# Swap by swap: a nanobody against a Pseudomonas DUF4952 protein

The target was a DUF4952 domain-containing protein from Pseudomonas, possibly just one domain of it: MSRRISKLLLAVACMFAGCAMAEPRCADFLAKLSDKPQFVEFLQCSQDLDAQGKPFVARYRVKGTDALAAERYLNHRFGLPMLRYICCGWDSTFYSYRDKKTRHWYLLGMGSEETPINTRKAWPQIEYFYLQVSLATEDP

The starting nanobody, numbered sequentially rather than by an antibody scheme, was: QLQLVESGGGLVQAGGSLRLSCTASGSSPVMGWFRQGPGKEREFVAYITESGILTYYADSVKGRFTISRDNAKNTLYLQMNSLKSEDTAVYYCAASEEYDLDYDVWGKGTRVTVSS

All structures and effects on binding described here were computed, not measured.

## Round 1: Y56H

The Y56H swap, just after the nanobody's CDR2 loop, was expected to help. The starting design had no reliable placement on the target, whereas the variant settled with its His56 lying against target Glu114 and hydrogen bonding to it.

A histidine ring can donate a hydrogen bond to a carboxylate, which may have helped locate the binder, though there were no dependable Tyr56 contacts for comparison. The variant became the parent sequence, the base for further swaps.

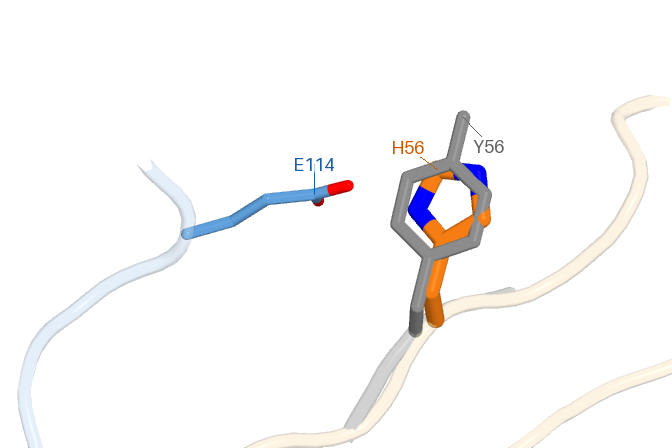
Y56H beside target Glu114, with the old side chain in gray, the new one in orange and the target in blue. Here and below, any dashes link polar atoms that lie close in one sampled model; the description keeps to bonds found in a majority of the models.

## Round 2: T49G/I53L/E97R

Predicted affinity was higher with T49G/I53L/E97R, and all three swaps were kept. In CDR2, Thr49 had touched target Ile86 and Asp91 and hydrogen bonded to the latter, while Gly49 only grazed Asp91. Binder Leu53 covered the target strand from Gly109 through Met110 to Gly111, as isoleucine had, but reached Gln132 instead of Tyr130. Position 97, in CDR3, made no lasting contact before or after.

Nearby, binder Tyr47 gained hydrogen bonds to the backbone of target Cys87 and Cys88 while losing its packing against Cys88, and binder Leu54 traded target Glu114 for Asp91. Removing the threonine side chain may have let the loop settle differently, but no single swap could be credited.

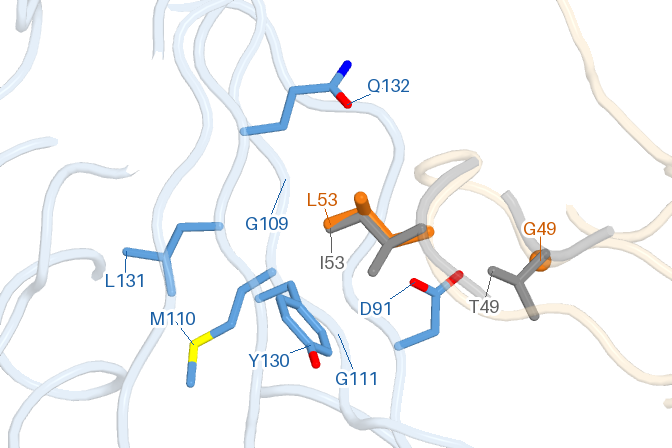
I53L and T49G with target Asp91, Gly109 to Gly111, Tyr130 and Gln132.

## Round 3: Y47V/T55Y/L101Y

The combination Y47V/T55Y/L101Y was expected to hurt and was dropped. Val47, just before CDR2, still touched target Cys87 but had no hydroxyl for the hydrogen bonds to the cysteine backbone. Binder Thr55 had only brushed target Glu114, and Tyr55 found no stable partner.

In CDR3, Tyr101 kept the leucine's contacts with target Ile86 and Cys87 and added a hydrogen bond to the Ile86 backbone. Binder Leu53 also picked up target Tyr130, and Leu54 picked up Ile86 and Cys88. The loss of Tyr47 plausibly outweighed these gains, though this round did not isolate it.

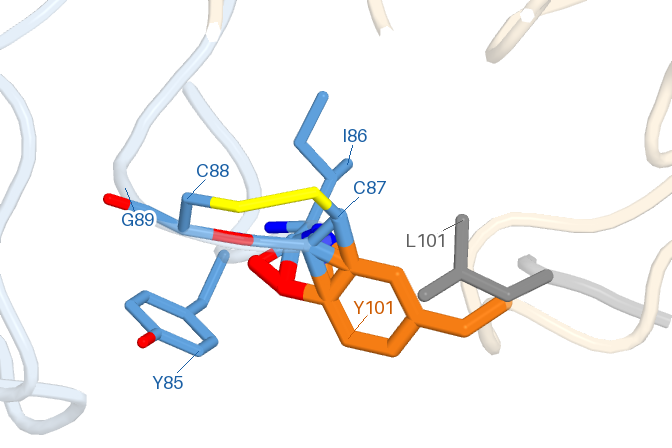
L101Y beside the target stretch from Tyr85 to Gly89.

## Round 4: H56Y

Restoring tyrosine with H56Y raised predicted affinity and gave a new parent sequence. Binder Tyr56 rested against target Cys88 and Glu114, as histidine had, but without the hydrogen bond to Glu114. Binder Leu54 gained contact with target Cys88, while Tyr47 lost its hydrogen bonds to the target backbone.

Better packing may have compensated for the lost bonds, although the contacts did not settle the matter. Since the opposite swap was favored in round 1, the preference at position 56 apparently depended on the swaps made in round 2.

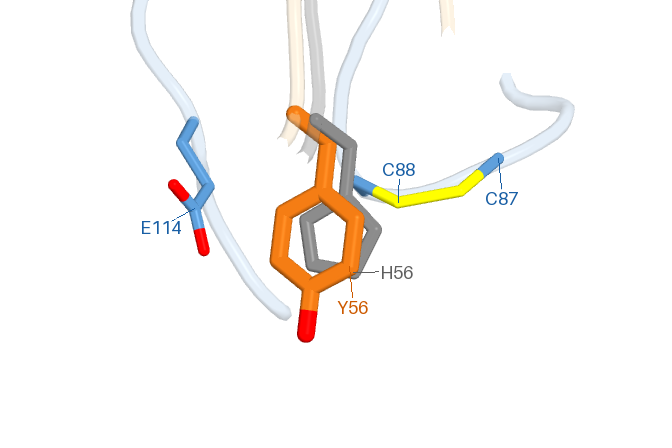
H56Y with target Cys87, Cys88 and Glu114.

## Round 5: L54F

With L54F, predicted affinity was much lower, so the parent sequence stood. In CDR2, Leu54 had nestled against target Cys88, Gly89 and Asp91, and the phenylalanine variant could not be placed with confidence. Both side chains are hydrophobic, which suggested that the larger, stiffer ring was a poor fit for the loop as it then stood.

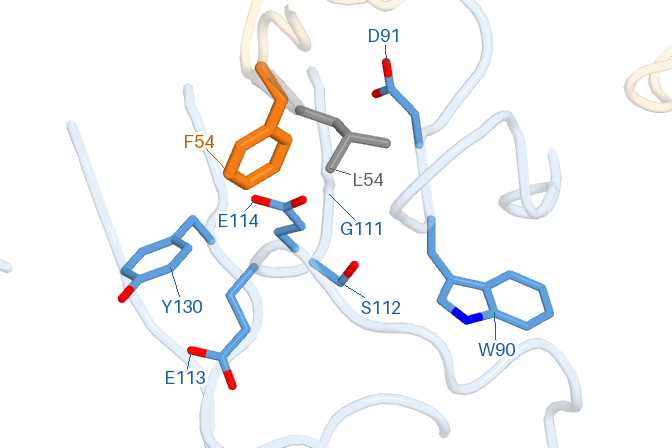
L54F near target Trp90, Asp91, Gly111 to Glu114 and Tyr130.

## Round 6: G49D/S51R/L53Y

G49D/S51R/L53Y lowered predicted affinity and was not kept. In the parent sequence, Ser51 of CDR2 hydrogen bonded to target Asp91 through both side chain and backbone, and paired backbone to backbone with target Ser92.

The variant adopted a different pose, in which binder Arg51 formed a salt bridge with target Asp66, leaned on Thr65 and hydrogen bonded to its backbone. Neither Asp49 nor Tyr53 held a contact, so the old Leu53 packing was gone. An acid close to target Asp91 and a long side chain in place of serine could each have disfavored the original site.

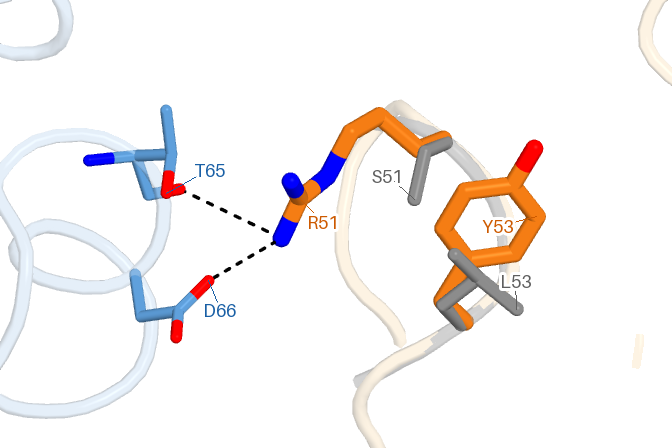
S51R and L53Y with target Thr65 and Asp66, the old binder laid onto the new pose.

## Round 7: L53V

On its own, L53V was expected to hurt, and leucine stayed. Binder Val53 still covered target Gly109 to Gly111, touching Tyr130 instead of Gln132. Salt bridges appeared from binder Arg19 to target Asp50 and from binder Lys62 to target Glu114.

However, binder Ser51 lost its backbone pairing with target Ser92, and Leu54 came away from target Cys88. The shorter, beta-branched valine may have shifted the loop at its neighbors' expense.

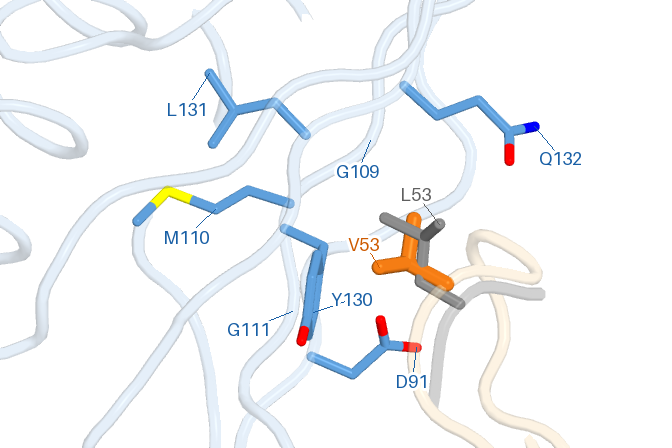
L53V with target Asp91, Gly109 to Gly111, Tyr130 and Gln132.

## Round 8: D100W

Predicted affinity fell sharply with D100W, which was discarded. Asp100 in CDR3 had made only glancing contact with target Ile86, and tryptophan made no consistent contact at all.

The losses lay elsewhere: binder Val30 left target Ile86, Tyr47 left target Cys87, and Ser51 lost its backbone bond to target Ser92. A bulky ring at the rim seemingly disturbed the seating of the wider interface.

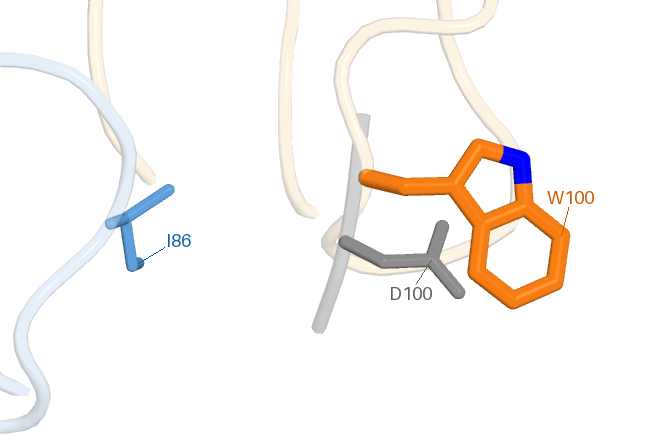
D100W beside target Ile86.

## Round 9: S51H/L54H/Y99D

S51H/L54H/Y99D was expected to hurt badly, and the parent sequence was retained. No dependable pose emerged. The swaps removed the binder's Ser51 hydroxyl beside target Asp91, put a polar ring where Leu54 met target Cys88 and Gly89, and replaced Tyr99 of CDR3, which had lain against target Arg84 and Ile86.

Aspartate might seem a natural partner for that arginine, but it lacks tyrosine's broad packing surface. Any of the three swaps could have contributed.

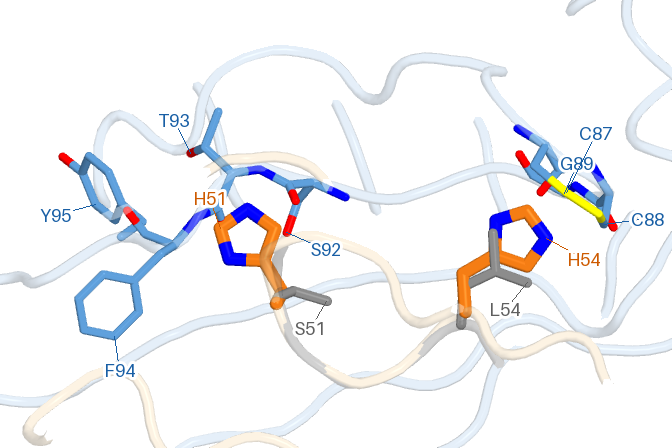
L54H and S51H near target Cys87 to Gly89 and Ser92 to Tyr95, the variant laid onto the earlier design's pose.

## Round 10: Y47V

Tried alone, Y47V gave lower predicted affinity and was set aside. Binder Tyr47 had rested on target Cys87, which valine no longer held. Target Ile86 lost its contact with binder Val30 and gained one with Leu54.

Tyr47 was not hydrogen bonding to the target in this parent sequence, so its reach and bulk probably mattered in their own right. That also made Y47V a likelier contributor to the result of round 3.

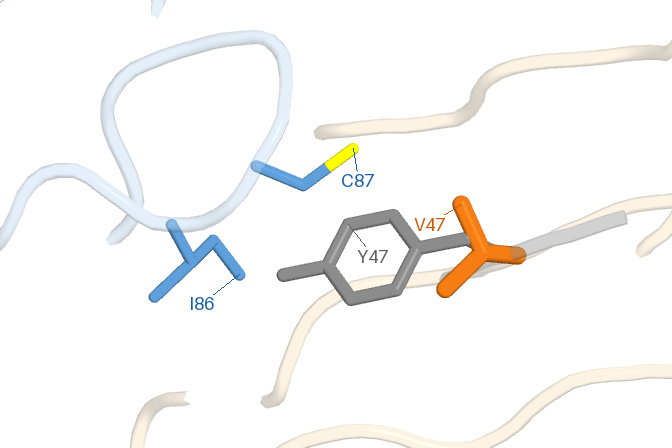
Y47V with target Ile86 and Cys87.

## Round 11: L53F

The L53F swap was expected to hurt greatly and was not carried forward. Binder Leu53 had lain across target Gly109, Met110, Gly111 and Gln132, but with phenylalanine the complex had no well-defined arrangement.

Glycines leave a strand's backbone exposed, offering a shallow surface to pack against. Here that surface appeared to accommodate an aliphatic side chain more readily than an aromatic ring.

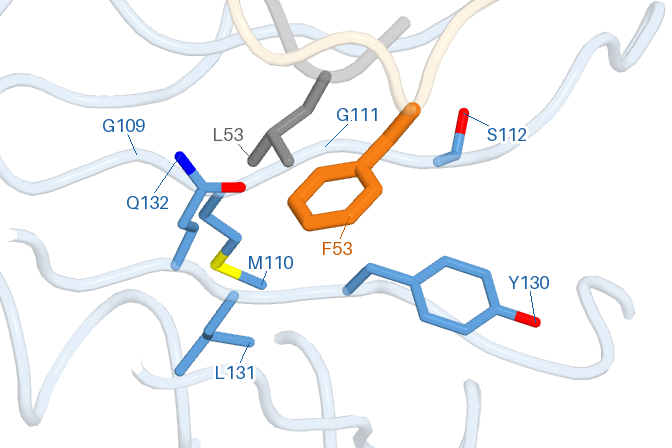
L53F with target Gly109 to Ser112 and Tyr130 to Gln132.

## Round 12: Y47F/G49R/Y56F

Predicted affinity was far lower for Y47F/G49R/Y56F, leaving the parent sequence unchanged. The variant could not be reliably positioned. The binder tyrosines that had met target Cys87 (Tyr47) and Cys88 and Glu114 (Tyr56) lost only their hydroxyls, while Gly49 acquired a long, charged side chain.

Arginine could in principle pair with nearby target Asp91, but there may have been no room for it. The missing hydroxyls could not be ruled out either.

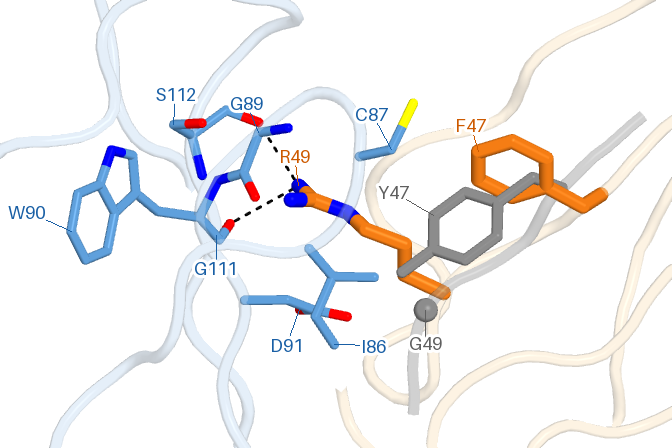
G49R and Y47F near target Ile86, Cys87 and Gly89 to Asp91.

## Round 13: Y47D

Y47D brought a large drop in predicted affinity and was rejected. The binder's ring against target Cys87 was gone, and no convincing pose remained. Aspartate is short and costly to remove from water, and it cannot ordinarily donate a hydrogen bond from its side chain. Its charge may explain why it fared worse than valine.

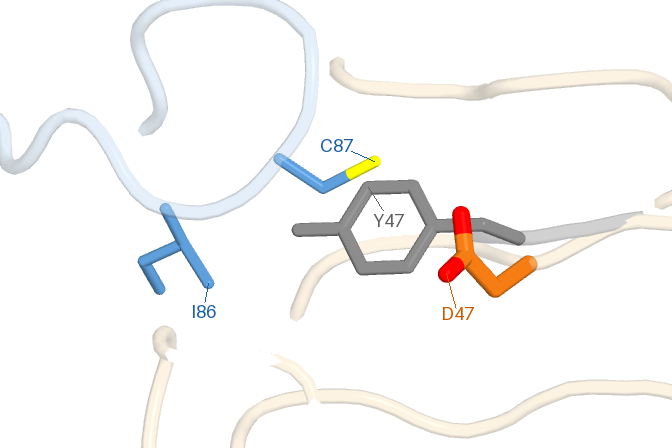
Y47D beside target Ile86 and Cys87, the variant laid onto the earlier design's pose.

## Round 14: Y47W/S51L/Y99A

Together, Y47W/S51L/Y99A were expected to hurt severely, and none was kept. The binder's placement became uncertain. Tryptophan enlarged the ring facing target Cys87, leucine could not reproduce serine's side-chain bond to target Asp91, and alanine removed the ring that had covered target Arg84 and Ile86. With all these changed at once, the round could not show whether tryptophan alone was tolerable.

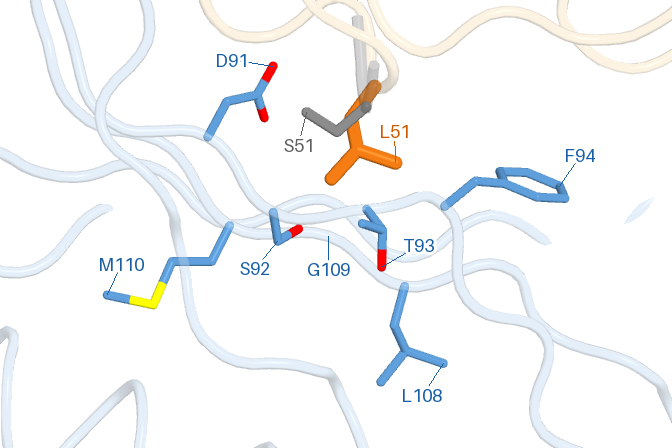
S51L with target Asp91 to Phe94 and Leu108 to Met110.

## Round 15: L53V/L54F/Y103F

L53V/L54F/Y103F was expected to help, and it became the parent sequence. Binder Val53 covered target Gly109 to Gly111 and exchanged Gln132 for Tyr130. Binder Phe54 kept leucine's contacts with target Cys88, Gly89 and Asp91, extended to Glu113 and Glu114, and hydrogen bonded to Asp91 through its backbone. Binder Tyr47 regained its bonds to the backbone of target Cys87 and Cys88, and Arg19 formed a salt bridge with target Asp50.

Both L53V and L54F had lowered predicted affinity when made separately in the same parent sequence. A reasonable inference is that the smaller residue at 53 let the loop accommodate the larger one at 54. Position 103 in CDR3 had no persistent target contact either way, but Y103F was never isolated and may have contributed indirectly.

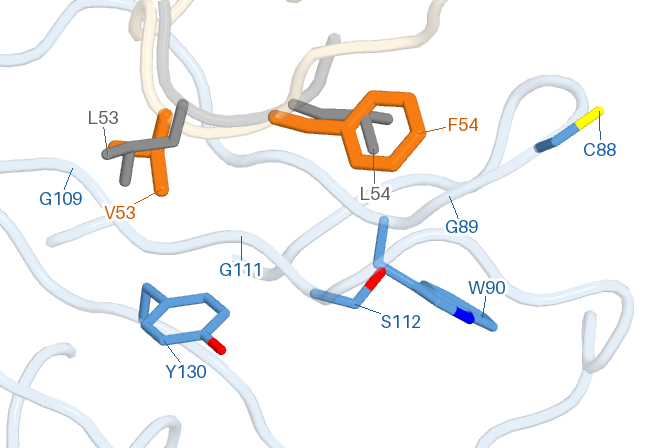
L54F and L53V with target Cys88 to Trp90, Gly109, Gly111, Ser112 and Tyr130.

## Round 16: Y47F/D100Y/L101F

With Y47F/D100Y/L101F, predicted affinity was much lower, and the swaps were dropped. There was no trustworthy pose to inspect. Binder Phe47 lacked the hydroxyl that had bonded to the backbone of target Cys87 and Cys88. In CDR3, larger rings replaced Asp100, at the edge of target Ile86, and Leu101, which had touched Ile86 and Cys87. Lost hydrogen bonding, crowding or both could have been responsible.

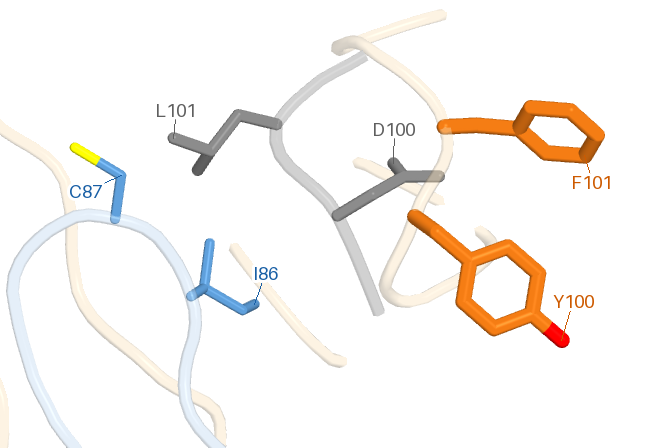
D100Y and L101F beside target Ile86 and Cys87, the variant laid onto the earlier design's pose.

## Round 17: G52R/V53K/Y56M

G52R/V53K/Y56M was expected to hurt substantially, so the parent sequence stayed. This variant also lacked a reliable binding geometry. Binder Gly52 had only skimmed target Asp91, but its flexibility may have helped CDR2 turn. Lysine put a charge where Val53 had covered the target's Gly109 to Gly111 and Tyr130, and methionine removed the ring against target Cys88 and Glu114. Their separate effects remained unknown.

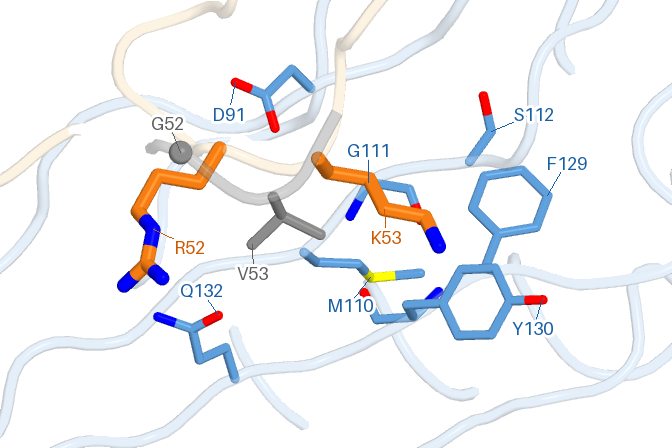
V53K and G52R near target Asp91, Met110 to Ser112, Tyr130 and Gln132, the variant laid onto the earlier design's pose.

## The resulting design and what the predictions favored

The best design overall came from round 15: QLQLVESGGGLVQAGGSLRLSCTASGSSPVMGWFRQGPGKEREFVAYIGESGVFTYYADSVKGRFTISRDNAKNTLYLQMNSLKSEDTAVYYCAASREYDLDFDVWGKGTRVTVSS

It carried T49G/I53V/L54F/E97R/Y103F relative to the start, with far higher predicted affinity and a confidently modelled interface.

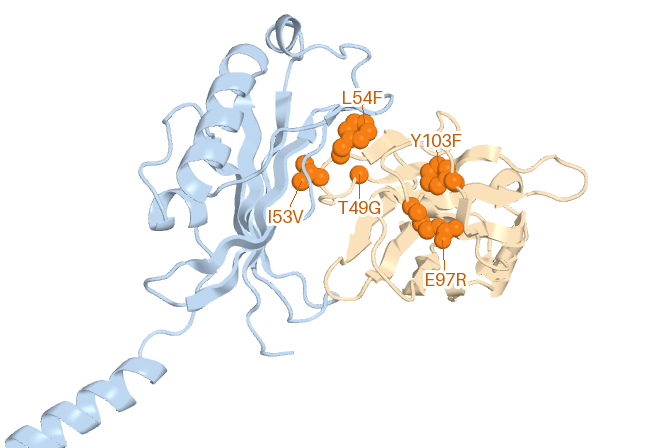
The whole final complex, with the target in pale blue, the binder in pale orange and side chains that differ from the start as orange spheres.

CDR2 and its flanks carried most of that interface. The predictions favored a small hydrogen-bonding serine at binder position 51, facing target Asp91 and Ser92, though it was only ever replaced alongside other swaps. They also favored a compact aliphatic residue at 53 over target Gly109 to Gly111, with a hydrophobic neighbor sized to match: Phe54 was preferred only in the company of Val53 and Phe103. Tyrosine suited position 47, where it reached target Cys87 and Cys88, and in the later designs also position 56, against target Cys88 and Glu114.

In CDR3, the aromatic Tyr99 and aliphatic Leu101 covered target Ile86 and its neighbors. Other contacts were modelled but never tested by a swap. Binder Glu50, Arg19 and Lys62 formed salt bridges with target Arg84, Asp50 and Glu114, respectively. Glu50 also met target Asp91, Thr93 and Phe94, and the binder's framework loop from Asp70 to Lys73 touched target Asp50 to Gln52 and Phe94.

The predictions argued against a short or acidic side chain at binder position 47, an aromatic ring at 53 and a bulky ring at 100. Less certainly, because the swaps came in groups, they disfavored charged replacements for Gly49 or Gly52 and the loss of the Tyr99 ring. Overall, they favored a closely fitted CDR2 whose neighboring side chains were chosen together.